Designing an antibody Fv against 60S ribosomal protein L36

The target is 60S ribosomal protein L36: MCRQIAREVVGLAPYERRILDMIKTGGSSADKRIYKFAKRRLGSHKRALAKREDIKNVNSQQRARAAAH

The starting Fv, with each chain numbered sequentially: VH: EVQLQQSGPELVKPGASVKMSCKASGYTFTDYFIHWNKQSHGKSLEWIGYIDGDGDATGYNHKFKGKATLTVDKSSSTAYMDVRTLTSEDSAVYYCGREEDFAIAYWGQGTTLTVSS VL: DVLMTQTPLSLPVSLGDQASISCRSSQTEHPELLRLLLEWYLQKPGQSPKLLIYKASNRASGVPDRFSGSGSGTDFTLKISRVEAEDLGVYYCFQSFQVPFTFGGGTKLEIK

Predicted complex (target, then binder):
């Protein structure tokens, strides 16, 4: 659990950090732009959707941790 | 090499509609968004909207909702913009541009629209 | 709508001078994130705009290193360390942070 959280926050690749930043700036209206960006990096529809959802989960965990202090 | 070839100049009367095109080559059309921008003579650029290359996602500047309609034809790798109910205020150069890393990295040569009374 | 204000409107220079162009946004929800979606474009006379800088400070492919972008929050700057004739034209900042995406009013770089 602690290793997984640390990797998702600290160990993000540059393009994954870009996705995280875009999630923070846009709501659901940015989802397709984020997907297209991820697909270009990963080359796969399935991997792009999975990555977007993974980073959305990272964002949710960061927000939950910030709320708990 | 990425290229965006826009349709030629248009001279139209007020009240008409025009449909201009942006033909893409050198990349996988359905993987990228196309943006449309307007530049009236002597003025800055205005963002109109974007459409993805597979045609199922759009975003519009509220100033152009109902005025401009963005579509694509995947089989010809071509983006289209239809501008309705033309007035002299629609006279401008219109640019298409392909998004790369959330910036407009490639631009077409522009289509000049003149709406003449 | 986010207003992008550029200064100066006209910037006369001699070749070889340093040029500095300012872009300031109106208030946004998360100004600390604006730099991630802040670009600079150059439109040379009779040409389409061309991307110079993205993410406020990253040079686009093929852009000479005499161009540099900086800034954070709502204030951004484009600098040209040694102006060349090919640098003349109108410079636009652009935000794609908040719909509608908006350009600055432009800064014309010209020879005095």
């Amino acid at each position: 659990m602690c290793r997984q959280i640390a990797r998702e926050v600290v160990g993000l690749a540059p393009y994954e950090r870009r996705i995280l930043d875009m999630i923070k700036t846009g709501g659901s209206s940015a989802d397709k732009r984020i997907y297209k960006f991820a697909k270009r990096r990963l080359g796969s529809h399935k991997r792009a959707l999975a990555k977007r959802e993974d980073i959305k989960n990272v964002n949710s965990q960061q927000r939950a941790r910030a709320a708990a202090h | 090499e990425v290229q965006l070839q826009q349709s030629g100049p248009e001279l139209v009367k007020p009240g008409a509609s025009v449909k201009m095109s942006c033909k893409a080559s050198g990349y996988t059309f359905t993987d990228y968004f196309i943006h449309w921008n307007k530049q009236s003579h002597g003025k800055s650029l205005e963002w109109i909207g974007y459409i993805d290359g597979d045609g199922d996602a759009t975003g519009y500047n509220h100033k152009f909702k109902g005025k401009a309609t963005l579509t694509v034809d995947k089989s010809s790798s071509t983006a289209y913009m239809d501008v309705r109910t033309l007035t002299s205020e629609d006279s401008a150069v219109y640019y298409c541009g392909r998004e790369e890393d959330f910036a407009i990295a490639y631009w077409g040569q522009g289509t000049t629209l003149t709406v003449s009374s | 709508d986010v207003l992008m204000t550029q200064t100066p409107l006209s910037l006369p220079v001699s070749l070889g001078d340093q040029a500095s162009i300012s872009c300031r946004s109106s208030q946004t929800e998360h100004p600390e994130l604006l730099r991630l979606l802040l670009e600079w474009y150059l439109q040379k006379p009779g040409q389409s705009p061309k991307l110079l800088i993205y993410k406020a400070s990253n040079r686009a492919s093929g852009v000479p290193d005499r161009f540099s972008g900086s800034g954070s929050g709502t204030d951004f700057t484009l600098k040209i360390s040694r102006v060349e004739a090919e640098d003349l034209g109108v410079y636009y900042c652009f935000q794609s942070f908040q719909v509608p995406f908006t350009f600055g009013g432009g800064t014309k770089l010209e020879i005095k």

Every structure and binding effect described here is a computed prediction, and none has been measured.

1. Q: How does heavy Asp54Asn, in CDR-H2, rate as a change to binding? A: Very harmful, by prediction. Asp54 forms salt bridges with target Lys32 and Lys36, whereas the variant has no reliable pose. Asparagine keeps the shape but drops the charge, which suggests that these lysines need an acidic partner.

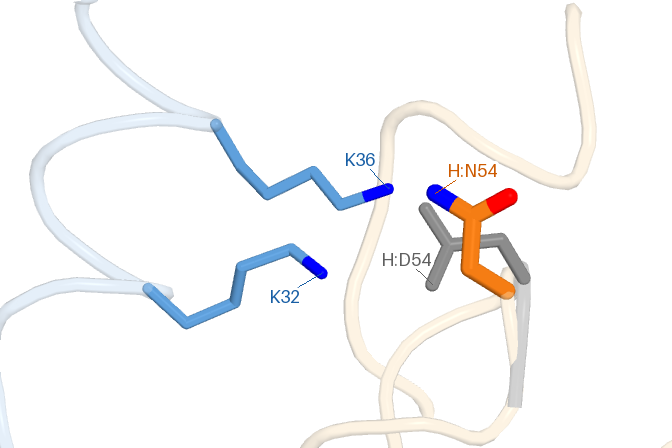
Heavy Asp54Asn is overlaid on the earlier pose near target Lys32 and Lys36, with the old side chain gray, the new one orange and target residues blue. In every panel, a dashed line is a polar contact in that particular model; some don't hold up in repeat predictions, and the text doesn't count them.

2. Q: What is the predicted effect of heavy Asp54Thr on binding? A: Decline. The fall is smaller than with asparagine, though the placement is again uncertain. A hydroxyl can hydrogen-bond, but it probably cannot replace the salt bridges to target Lys32 and Lys36.

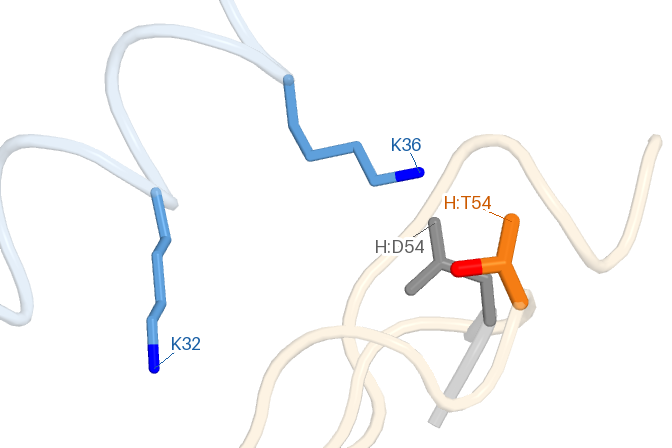
Heavy Asp54Thr is shown with target Lys32 and Lys36.

3. Q: Is light Leu36Ala, in CDR-L1, a stronger binder than the best design so far? A: Yes, stronger in the model, and the mutation is kept. Like leucine, alanine makes a backbone hydrogen bond to target Arg18 and rests against Asp21, so the longer side chain seems dispensable. Elsewhere, heavy Asp31 loses its salt bridge to target Lys39. The contacts do not explain the gain.

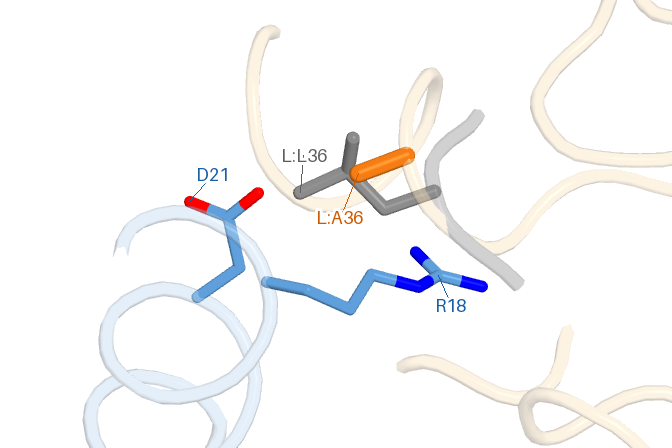
Light Leu36Ala is shown with target Arg18 and Asp21.

4. Q: How would you rate light Leu37Glu, one position along? A: Very harmful to predicted binding. Leu37 lies against target Met22 and Thr25, and with glutamate no convincing complex emerges. Although the target is rich in basic residues, this patch is uncharged, and covering it with a carboxylate is probably costly.

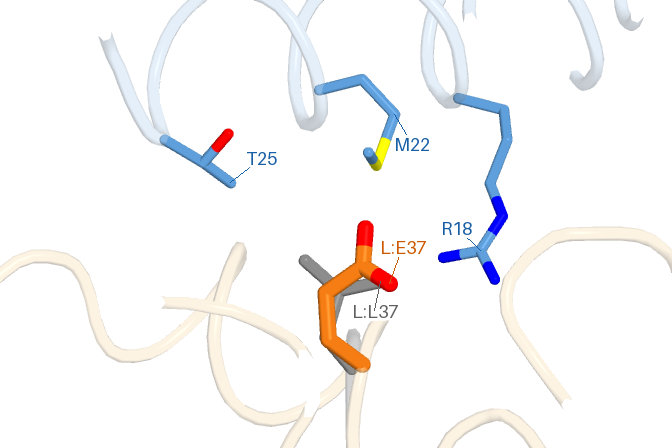
Light Leu37Glu is overlaid on the earlier pose near target Arg18, Met22 and Thr25.

5. Q: What verdict describes the expected binding consequence of heavy Asp54Gln? A: Decline, and a steep one. Glutamine has more reach than aspartate but no charge to offer target Lys32 and Lys36, and the pose is unresolved. Three neutral replacements now point to the value of the carboxylate.

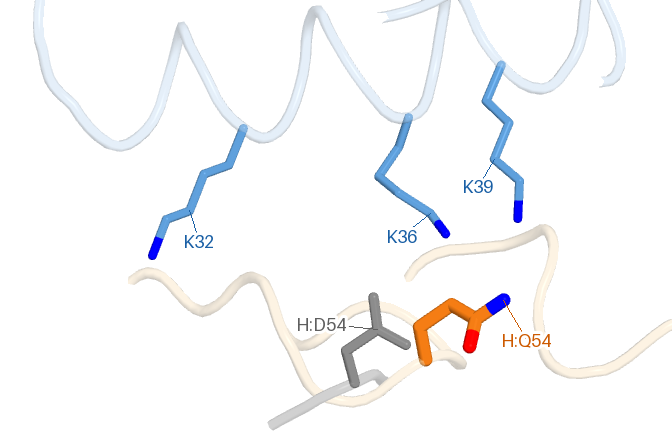
Heavy Asp54Gln is shown with target Lys32, Lys36 and Lys39.

6. Q: Does heavy Tyr32Val, in CDR-H1, bind more strongly than the best design so far? A: No, it is predicted to be far weaker. Tyr32 packs against target Arg40, while the valine variant cannot be placed with confidence. An aromatic face suits arginine's flat, charged tip, and a short branched side chain probably cannot stand in for it.

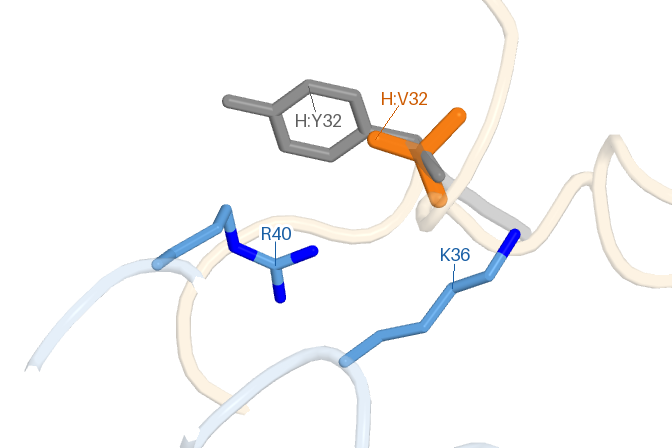
Heavy Tyr32Val is overlaid on the earlier pose near target Lys36 and Arg40.

7. Q: How does heavy Asp52Met, in CDR-H2, rate? A: Very harmful, in the calculation. Asp52 sits against target Lys32 and forms salt bridges with both it and Lys36. Methionine yields no dependable pose. It could lie along a lysine's carbon chain, but the charge pairing is likely what matters here.

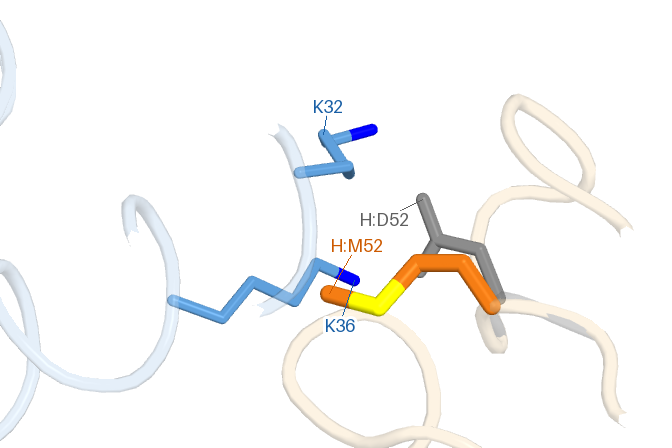
Heavy Asp52Met is overlaid on the earlier pose near target Lys32 and Lys36.

8. Q: Give a verdict on the predicted effect of heavy Asp101Glu, in CDR-H3. A: Decline. Aspartate holds target Arg18 through both a backbone hydrogen bond and a salt bridge. Glutamate keeps the hydrogen bond, but touches Phe37 and pairs with Arg41 instead. The extra methylene seems to carry the charge to a less useful partner.

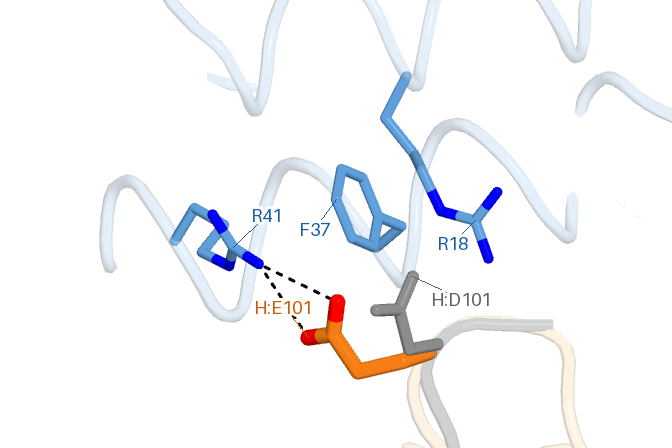
Heavy Asp101Glu is shown with target Arg18, Phe37 and Arg41.

9. Q: Is heavy His35Asp, in CDR-H1, stronger than the best design so far? A: No, much weaker by prediction, with no settled pose. His35 has no consistent contact with the target, so the contacts offer no explanation. This position often lies near the heavy–light junction, where a new charge might disturb the support for the loops.

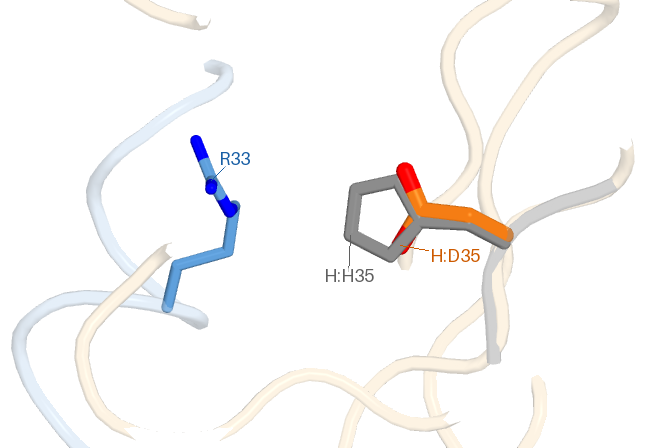
Heavy His35Asp is overlaid on the earlier pose near target Arg33.

10. Q: How would you rate heavy Phe33Trp, also in CDR-H1? A: Very harmful to modelled binding. Phe33 nestles among target Lys32, Arg33 and Lys36, and with tryptophan the arrangement becomes uncertain. The side chain is still aromatic, so the likely difficulty is fitting a larger ring system into that space.

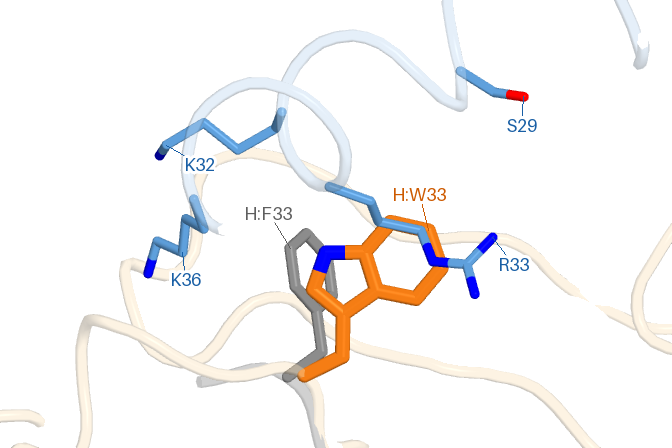
Heavy Phe33Trp is overlaid on the earlier pose near target Ser29, Lys32, Arg33 and Lys36.

11. Q: What is heavy Tyr50Asp, in CDR-H2, expected to do to binding? A: Decline, by a wide margin. Tyr50 leans on target Arg33, and the variant finds no trustworthy pose. An acid beside an arginine sounds attractive, but heavy Glu99 already supplies one, and the ring's broad surface is probably worth more.

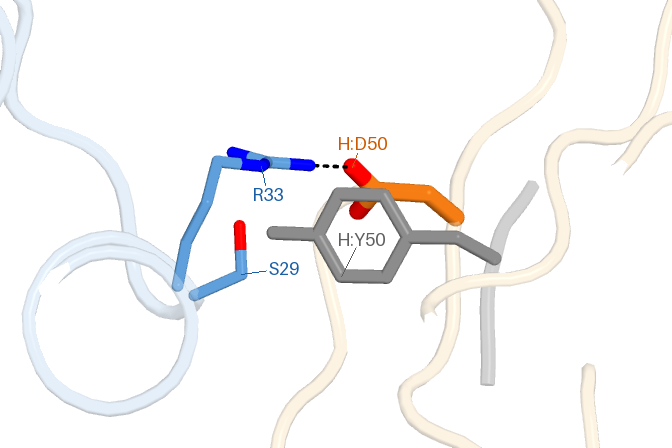
Heavy Tyr50Asp is shown with target Ser29 and Arg33.

12. Q: Is light Val99Lys, in CDR-L3, a stronger binder than the best design so far? A: Yes, predicted stronger, and it is carried forward with light Leu36Ala. Valine makes no lasting contact, and lysine only grazes target Ser29, while light Phe101 loses its contact with target Arg33. These changes do not account for the gain, though lysine may suit a position at the edge of the interface.

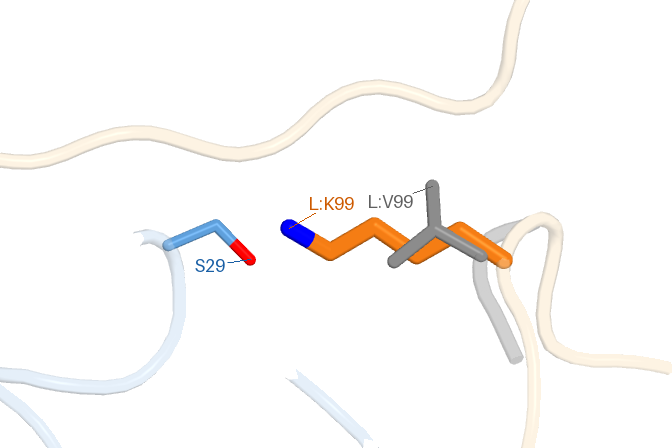
Light Val99Lys is shown with target Ser29.

13. Q: How does light Leu33Tyr, in CDR-L1, rate? A: Harmful, the prediction says. Leucine touches target Asp21, Lys24 and Thr25, whereas tyrosine retains only Lys24. Light Ala36 picks up contact with Asp21, apparently without making up the difference. Leucine's branched shape probably fits this stretch of helix better than a flat ring.

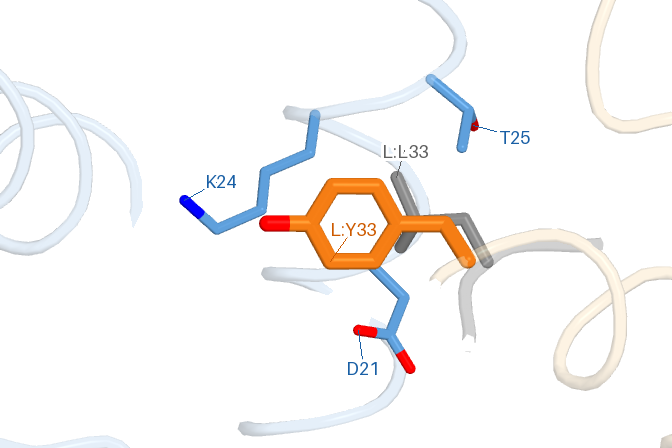
Light Leu33Tyr is shown with target Asp21, Lys24 and Thr25.

14. Q: Which word sums up the computed binding effect of heavy Phe102Asn, in CDR-H3? A: Decline, and a large one. Phe102 packs against target Arg18, Met22, Arg33 and Phe37, and without it no credible pose is found. A small polar amide is presumably a poor filler for a site lined by methionine, phenylalanine and arginine side chains.

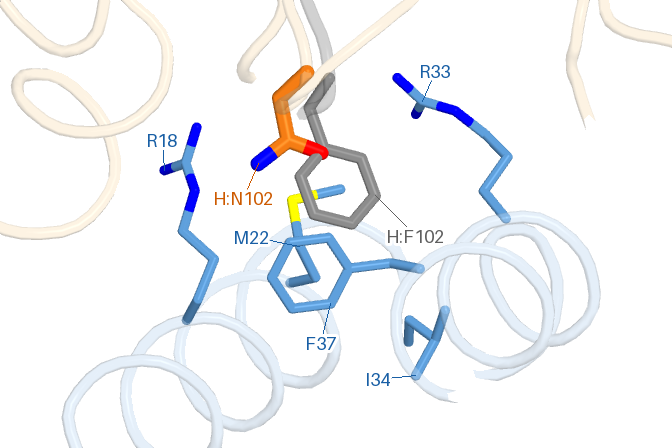
Heavy Phe102Asn is overlaid on the earlier pose near target Arg18, Met22, Arg33, Ile34 and Phe37.

15. Q: Does heavy Tyr32Thr bind more strongly than the best design so far? A: No, far more weakly in the model, and its placement is doubtful. Threonine keeps a hydroxyl but, like valine, lacks the ring that meets target Arg40. The hydroxyl alone does not appear to be enough.

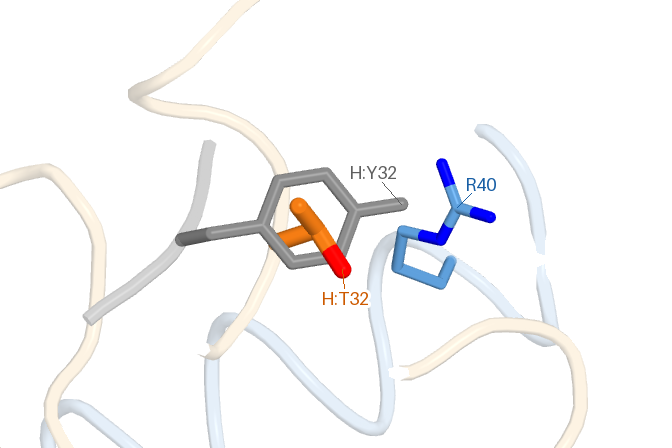
Heavy Tyr32Thr is shown with target Arg40.

16. Q: How would you rate light Phe97Gly, in CDR-L3? A: Beneficial, by prediction, and it joins the retained mutations. Phenylalanine rests on target Thr25, which glycine merely brushes. Meanwhile, contact with target Asp21 passes from light Leu33 to light Ala36. Removing the ring may let the light chain loops settle more comfortably, but the contacts do not establish this.

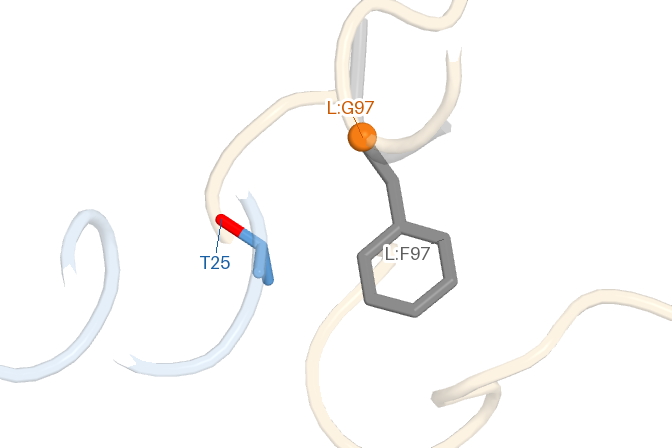
Light Phe97Gly is shown with target Thr25.

17. Q: What is the predicted consequence of heavy Tyr32Arg? A: Decline, and a severe one. Arginine puts a positive charge where tyrosine lies against target Arg40, and no clear pose results. Repulsion may contribute, but the loss shared with valine and threonine is the aromatic ring.

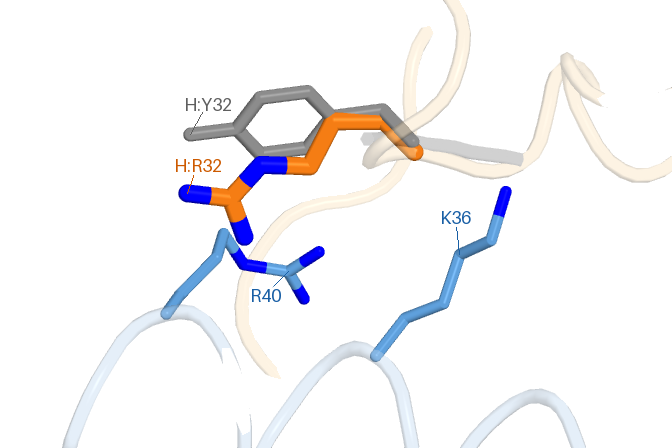
Heavy Tyr32Arg is overlaid on the earlier pose near target Lys36 and Arg40.

The best design overall carries light Leu36Ala, Val99Lys and Phe97Gly. It is predicted to bind far better than the starting design, with a confidently modelled interface in which light His30 hydrogen-bonds to the backbone of target Lys24 and light Phe101 again touches target Arg33.

Its sequence is: VH: EVQLQQSGPELVKPGASVKMSCKASGYTFTDYFIHWNKQSHGKSLEWIGYIDGDGDATGYNHKFKGKATLTVDKSSSTAYMDVRTLTSEDSAVYYCGREEDFAIAYWGQGTTLTVSS VL: DVLMTQTPLSLPVSLGDQASISCRSSQTEHPELLRALLEWYLQKPGQSPKLLIYKASNRASGVPDRFSGSGSGTDFTLKISRVEAEDLGVYYCFQSGQKPFTFGGGTKLEIK

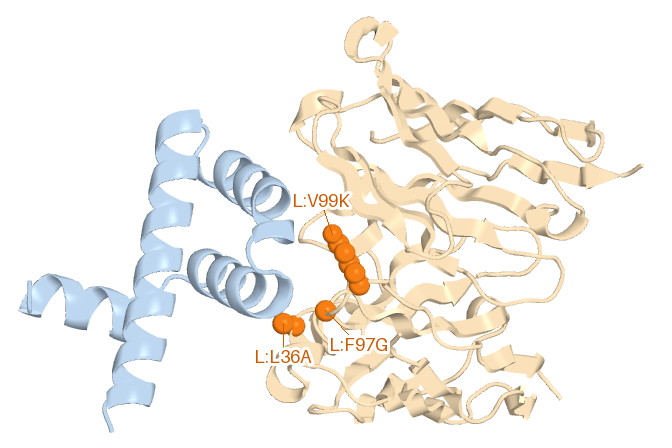
The final complex is shown with the target pale blue, the binder pale orange and the side chains that differ from the start as orange spheres.

What does this target want from a binder? For its helical, strongly basic surface, the predictions favor precisely placed acids: heavy Asp52 and Asp54 for target Lys32 and Lys36, and the short heavy Asp101 for Arg18. Heavy Asp56 and Glu99 also form salt bridges, though neither is tested. The predictions also favor aromatic rings on the heavy chain, with Tyr32 against target Arg40, Phe33 among Lys32, Arg33 and Lys36, Tyr50 against Arg33, and Phe102 against Met22, Phe37 and the neighboring arginines.

On the light chain, they favor leucines at 33 and 37 over the target's Met22 to Thr25 stretch, small residues at 36 and 97, and lysine at 99. They argue against neutralizing heavy Asp52 or Asp54, lengthening heavy Asp101, enlarging heavy Phe33 or removing the other heavy chain rings named above. Nor does a basic target welcome acids everywhere: those at light 37, heavy 35 and heavy 50 all sharply weaken predicted binding.